# Side-chain changes in a minibinder for a putative pterin-4-alpha-carbinolamine dehydratase

The target is a putative pterin-4-alpha-carbinolamine dehydratase from Pseudomonadota.

Target sequence: MVTLAQEPCGRGQLAAALSETEIGALLDQVPAWRREGGRLVRDFAFADYHHTMAFVNAVAGVAHGCDHHPVLVVRYGSCRVEYTTHDCAGLSRKDFICAARVDELHPGCE

Starting binder sequence: PPPFAFRPPEGEDVEIVIRFDPALDEVYVEVTNPKVTLDPPAMRFFRVISEEERDGRRYFRLREVQ

Backbone model:
């Protein structure tokens, strides 16, 4: 079984705009993320700046591998990750694949 | 070494906004505290194109090293 995070994602992958029905189904697969202002958003919290920056750099690695970069809003103990697809002026499957990959970086959230 | 290493002053609030500009293939970093620095080892994936300080904020423009 291929999970959302395991789907291919990179320079050659299509970034087509999703329908509202498709977005709804994909949001169910990344339930910790929310839709805000046409973006896919999640806030992450950490014990201190060291852990926050380790996460930020891990996300940069995901973004590099996907050739798809979020906006990161980084504070001392938190990081907001915002995905959107500039080419389609909305959300694409890439946004959700990347969100799922970012979720895998946070195994210590429990 | 990590791609980004920002060093804030201890105990101060800091906000760092990192975004990619696909039209220019550049990373734009905006920092609310001008005392925050980028450490050189963190720059292995990025080259600083420019930096400036404006209205109490520090701005970096970076380009990914091929």
């Amino acid at each position: 079984m291929v999970t959302l995070a395991q789907e291919p994602c990179g320079r050659g992958q299509l970034a087509a705009a999703l329908s509202e029905t498709e977005i709804g189904a994909l949001l169910d697969q990344v339930p910790a993320w929310r839709r805000e202002g046409g973006r896919l958003v999640r806030d992450f919290a950490f014990a201190d700046y060291h852990h926050t920056m380790a996460f930020v750099n891990a996300v940069a690695g995901v973004a590099h591998g996907c050739d798809h970069h979020p906006v990161l809003v980084v504070r001392y103990g938190s990081c907001r990750v915002e995905y959107t697809t500039h080419d389609c002026a909305g959300l694409s499957r890439k946004d959700f694949i990347c969100a799922a990959r970012v979720d895998e970086l946070h195994p210590g959230c429990e | 070494p990590p791609p980004f290493a920002f060093r804030p002053p201890e105990g101060e609030d800091v906000e760092i906004v990192i975004r990619f500009d696909p039209a220019l293939d550049e990373v734009y970093v905006e920092v609310t505290n001008p005392k925050v620095t980028l450490d050189p080892p963190a720059m292995r994936f990025f080259r600083v194109i420019s930096e400036e300080e404006r209205d109490g904020r520090r701005y970096f423009r970076l380009r990914e090293v091929q």

Every structure and every effect on binding described here is a computer model's prediction, not a measurement.

## F4L

Can leucine stand in for phenylalanine in the binder's N-terminal loop? F4L is a poorer predicted binder than the starting design. F4 makes a backbone hydrogen bond to target N57 and rests against target A60, whereas the leucine candidate cannot be placed reliably. Leucine has the same backbone atoms, so the ring may be helping to position the loop.

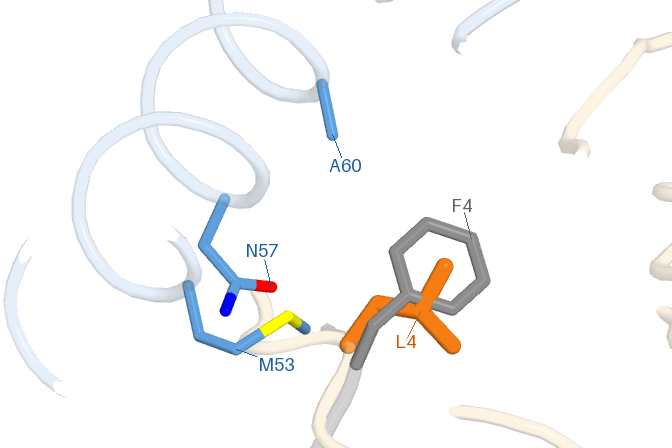
F4L beside target M53, N57 and A60, with the old side chain in gray, the new one in orange and target residues in blue. Dashes in these pictures mark polar contacts in a single prediction; the description keeps to bonds found in a majority of the models.

## F20I

What happens when isoleucine replaces a ring in the binder's first strand? The result is a far poorer predicted binder. F20 lies against H69 in a target loop, and with I20 the binding arrangement becomes uncertain. A short, branched side chain plausibly lacks the reach and flat face that suit a histidine neighbor.

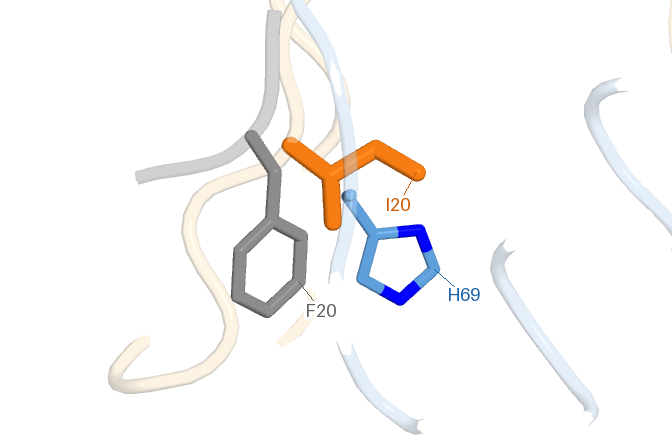
F20I with target H69.

## P3V

Does it matter whether binder loop position 3 is proline or valine? P3V is about as good a predicted binder as the start. P3 touches target N57, while V3 forms a backbone hydrogen bond to it and meets target A60. Binder P2, however, loses its contact with N57, so gains and losses may cancel. The change is not kept.

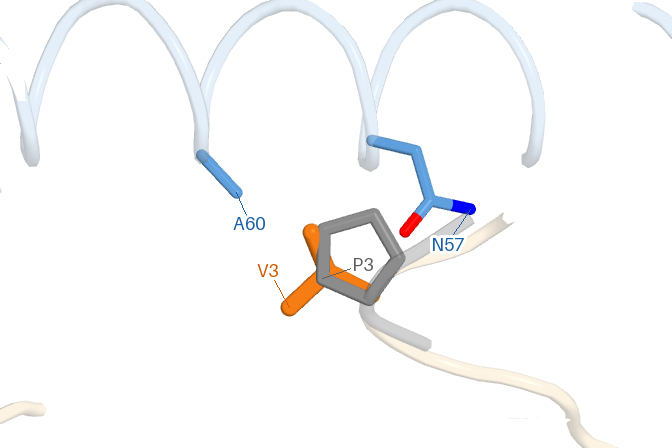
P3V with target N57 and A60.

## F6P

How does proline fare at position 6 of the same loop? It makes a poorer predicted binder. F6 sits against M53 on a target helix, a favorable pairing of an aromatic ring with methionine. The candidate has no dependable placement, but proline both removes that ring and restricts the backbone, and either could matter.

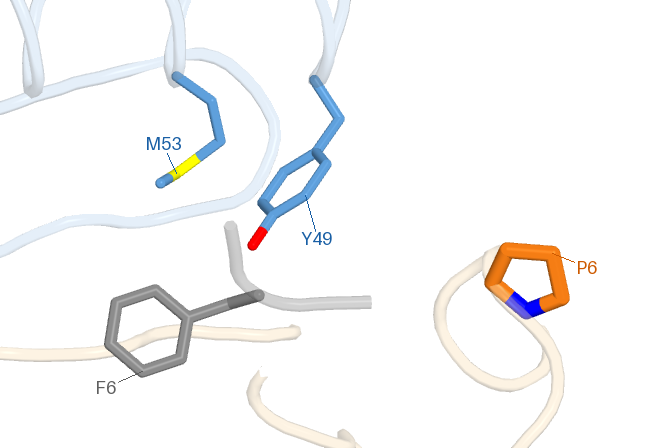
F6P laid onto the earlier design's pose, with target Y49 and M53.

## F6Y

What about tyrosine, which adds a hydroxyl to that ring? F6Y is a far poorer predicted binder than the start. Its position on the target is unresolved, so whether the contact with target M53 survives is unknown. One possibility is that the site has neither room nor a hydrogen-bond partner for a polar tip.

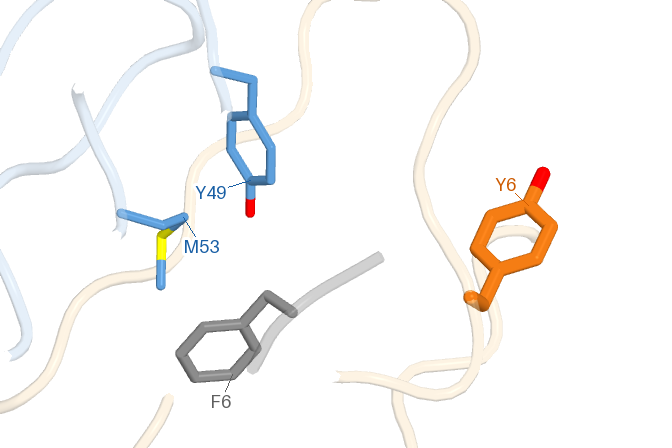
F6Y overlaid on the earlier design's pose, beside target Y49 and M53.

## V17L

Does the binder's first strand prefer valine or leucine at position 17? Leucine gives the poorer predicted binder. V17 only grazes target V71, L72 and V73, and no trustworthy arrangement emerges for L17, so contacts explain little. Valine branches at its beta carbon, which favors strands, and its role may be to maintain that shape.

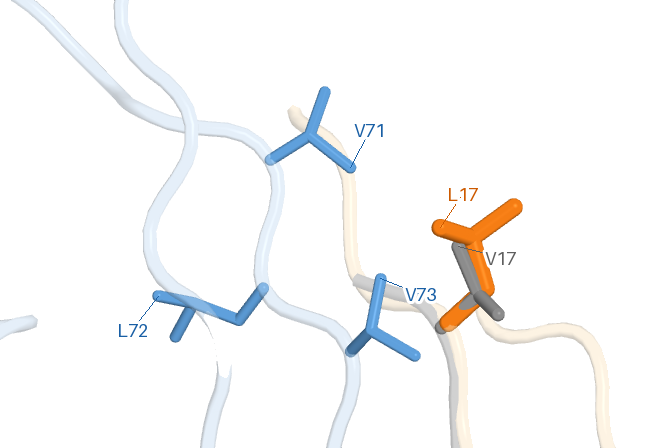
V17L with target V71, L72 and V73.

## I18L

One residue along, what comes of exchanging isoleucine for its isomer? This candidate is a far poorer predicted binder. I18 hydrogen-bonds backbone to backbone with L72 on a target strand and also nestles against it. The model cannot settle where the leucine version sits, which suggests that the position of the branch matters for fit or strand geometry.

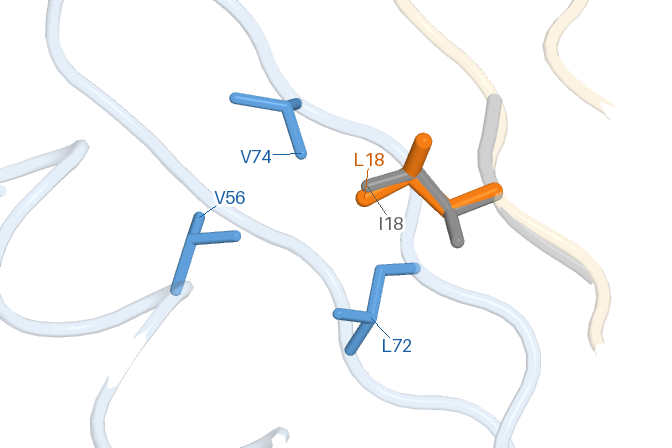
I18L with target V56, L72 and V74.

## P8T

How does threonine compare with proline at binder loop position 8? With P8T, the design is a far poorer predicted binder. P8 leans on target Y49, and proline rings often pair well with aromatic faces. Threonine offers no ring and loosens the backbone, which may be why this candidate lacks a clear binding position.

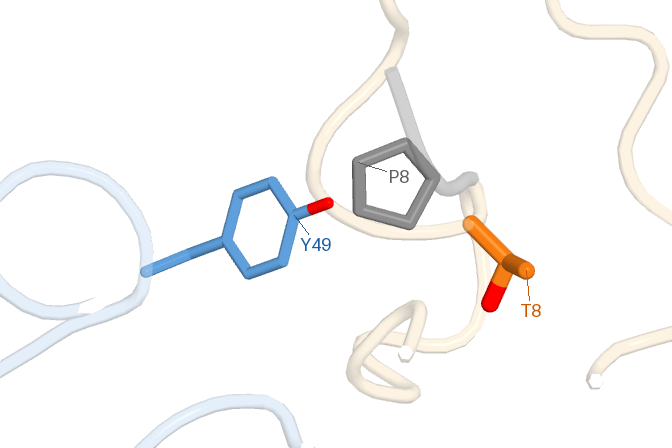
P8T laid onto the earlier design's pose, with target Y49.

## I16T

And threonine at position 16, in the binder's first strand? I16T is a poorer predicted binder, leaving the start as the best design so far. I16 shares a backbone hydrogen bond with target V74, while the contacts of T16 are uncertain. Threonine keeps the beta branch but is smaller and more polar, so it may shelter the strand pairing less well.

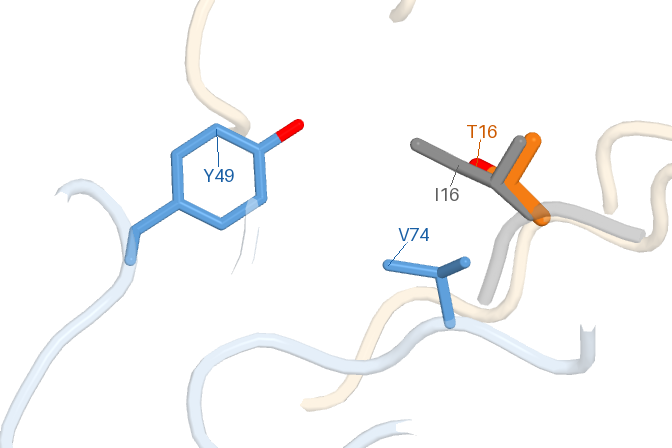
I16T with target Y49 and V74.

## V14F

What does phenylalanine do in the loop leading into that strand? V14F is a better predicted binder and becomes the best design so far. V14 merely brushes target Y49, V74, R75 and Y76, whereas F14 settles against Y49, R75 and Y76. The larger ring appears to fill space that valine cannot reach, among tyrosines and an arginine that make good partners for an aromatic group.

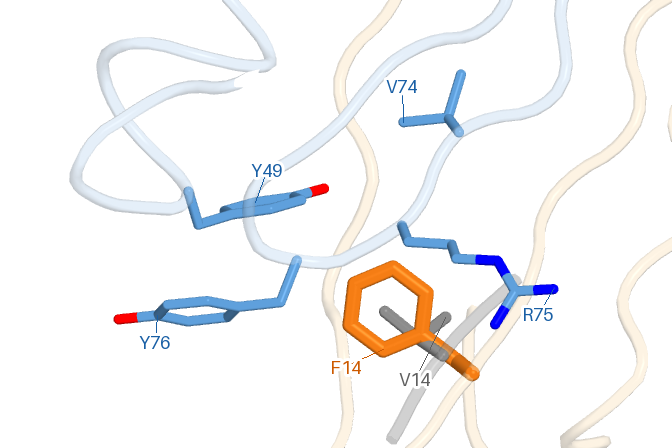
V14F with target Y49, V74, R75 and Y76.

## F4H

With F14 carried forward, can histidine serve at binder position 4? F4H is a poorer predicted binder than the best design so far. H4 contacts target M53 in place of F4's backbone hydrogen bond to target N57. Binder P2 also loses N57 and binder F6 loses M53, suggesting that the smaller, more polar ring lets the loop shift.

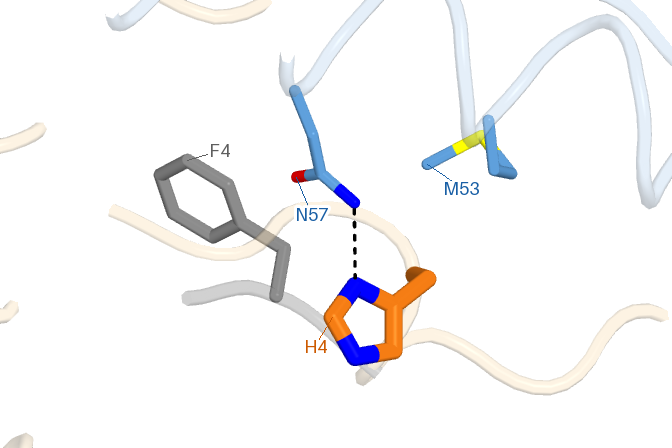
F4H with target M53 and N57, the old binder laid onto the new pose.

## F4S

How does a small serine do in the same place? It too yields a poorer predicted binder. The hydrogen bond to target N57 disappears, and S4 only skims target M53. Binder P2 and F6 again lose their respective contacts with N57 and M53, so the cost seems to spread along the loop.

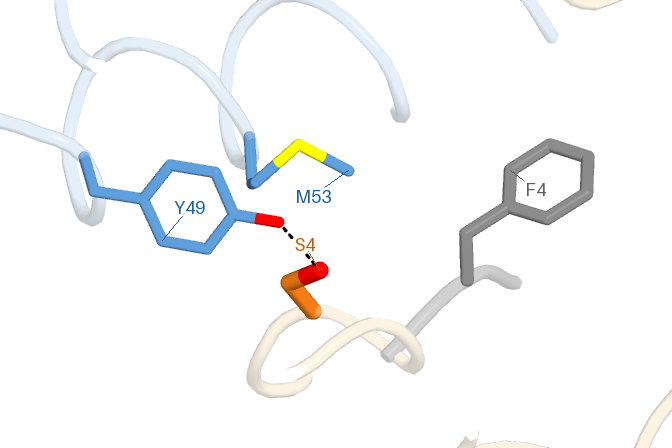
F4S with target Y49 and M53, the old binder laid onto the new pose.

## I16T alongside F14

What does threonine at position 16 do now that F14 is nearby? The candidate is a far poorer predicted binder than the best design so far. Where I16 pairs with the backbone of target V74, T16 again leaves the complex ill-defined. The extra packing from F14 apparently cannot replace what isoleucine provides.

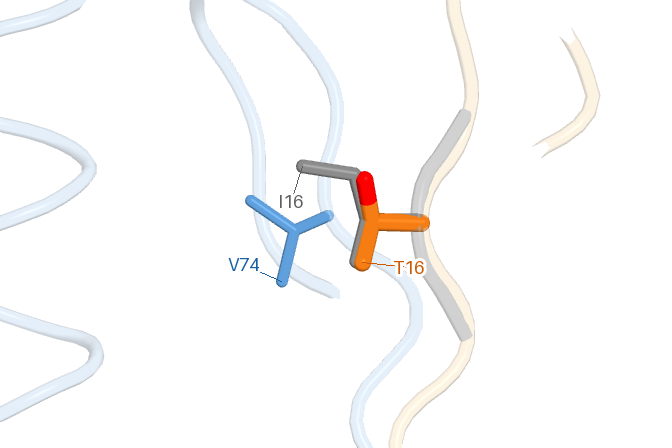
I16T with target V74.

## F4Q

Does glutamine, longer than serine, suit binder position 4? A poorer predicted binder results. Q4 rests on target M53, the backbone hydrogen bond to target N57 is gone, and binder P2 and P3 both lose touch with N57. Together with leucine, histidine and serine, this suggests that a large hydrophobic ring helps seat the loop.

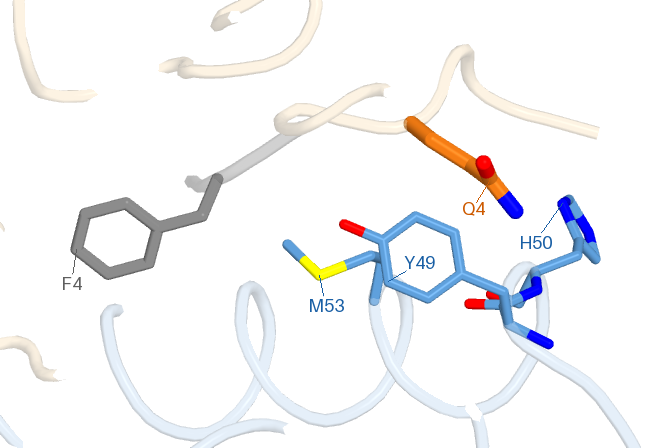
F4Q with target Y49, H50 and M53, the old binder laid onto the new pose.

## F20W

What if the ring at binder strand position 20 grows into tryptophan? F20W is a better predicted binder, and the change joins V14F in the best design so far. F20 contacts target H69, while W20 keeps H69 and adds target A60, P70 and L72. Its broad ring spans helix, loop and strand residues. Read with F20I, this points to a preference for ample aromatic surface.

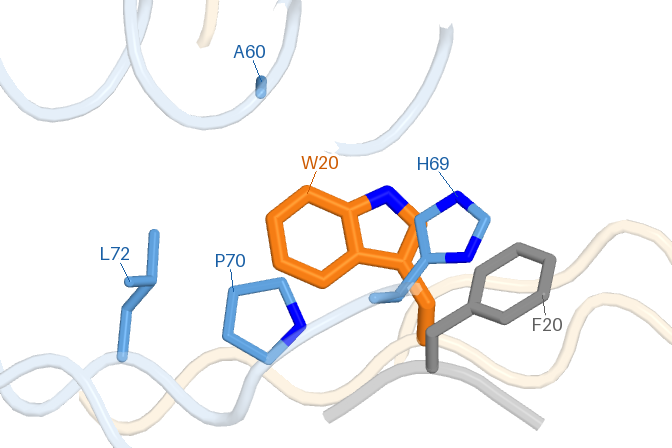
F20W with target A60, H69, P70 and L72.

## E15Q

With F14 and W20 in place, what follows from making binder loop position 15 neutral? E15Q gives a better predicted binder and is kept. E15 lies against target V73 and R75 and forms a salt bridge with R75. Q15 retains V73 and hydrogen-bonds to R75, while binder P22 gains a contact with target H69. Glutamine may be cheaper to withdraw from water than glutamate, though the contacts alone do not settle the cause.

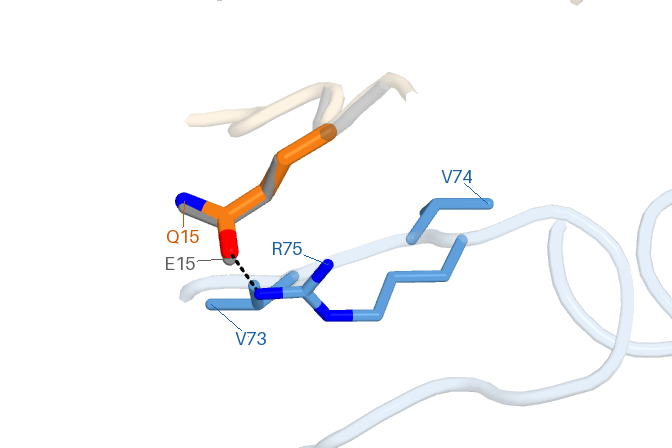
E15Q with target V73, V74 and R75.

## V14F, F20W and E15Q together

The best design overall carries these three changes and is a far better predicted binder than the start, with a confidently modelled interface.

Final binder sequence: PPPFAFRPPEGEDFQIVIRWDPALDEVYVEVTNPKVTLDPPAMRFFRVISEEERDGRRYFRLREVQ

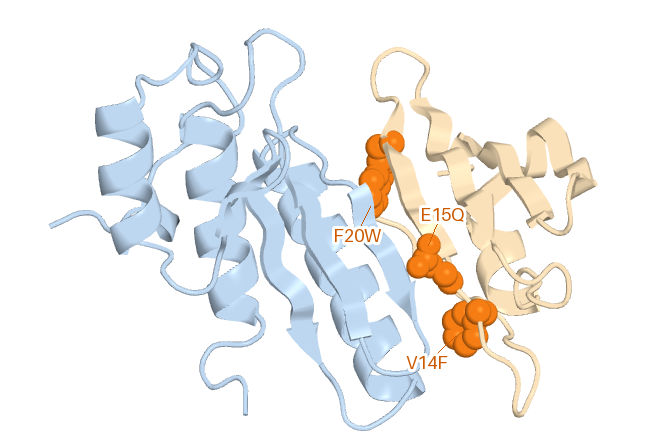
The whole final complex, with the target in pale blue, the binder in pale orange and side chains that differ from the start as orange spheres.

## What this target wants from a binder

The predictions favor a binder strand that pairs with the target's own, through backbone hydrogen bonds from I16 to target V74 and from I18 to target L72. Hydrophobic, beta-branched side chains are preferred at binder positions 16 to 18. Along this strand, V17 meets target V73 and R19 meets target V71.

Large aromatic residues are favored on both flanks: F14 against target Y49, R75 and Y76, and W20 against target A60, H69, P70 and L72. At binder position 15, neutral glutamine is preferred to glutamate, even beside the positive charge of target R75.

In the binder's N-terminal loop, the predictions favor keeping F4, with its backbone bond to target N57, and P8 against target Y49. Between them, F6 lies on target M53 and, in the final model, makes a backbone hydrogen bond to Y49. Position 3 tolerates valine in the starting design. Binder P1 ends up against target A60, G61 and H64, but like R19 and P22 it is never varied, so its importance is untested.

The changes to avoid, by these predictions, are smaller or more polar replacements for F4, proline or tyrosine at 6, threonine at 8 or 16, leucine at 17 or 18, and isoleucine at 20. Several of these are still hydrophobic, so the modelled interface appears to depend on the shape of each side chain as well as its chemistry.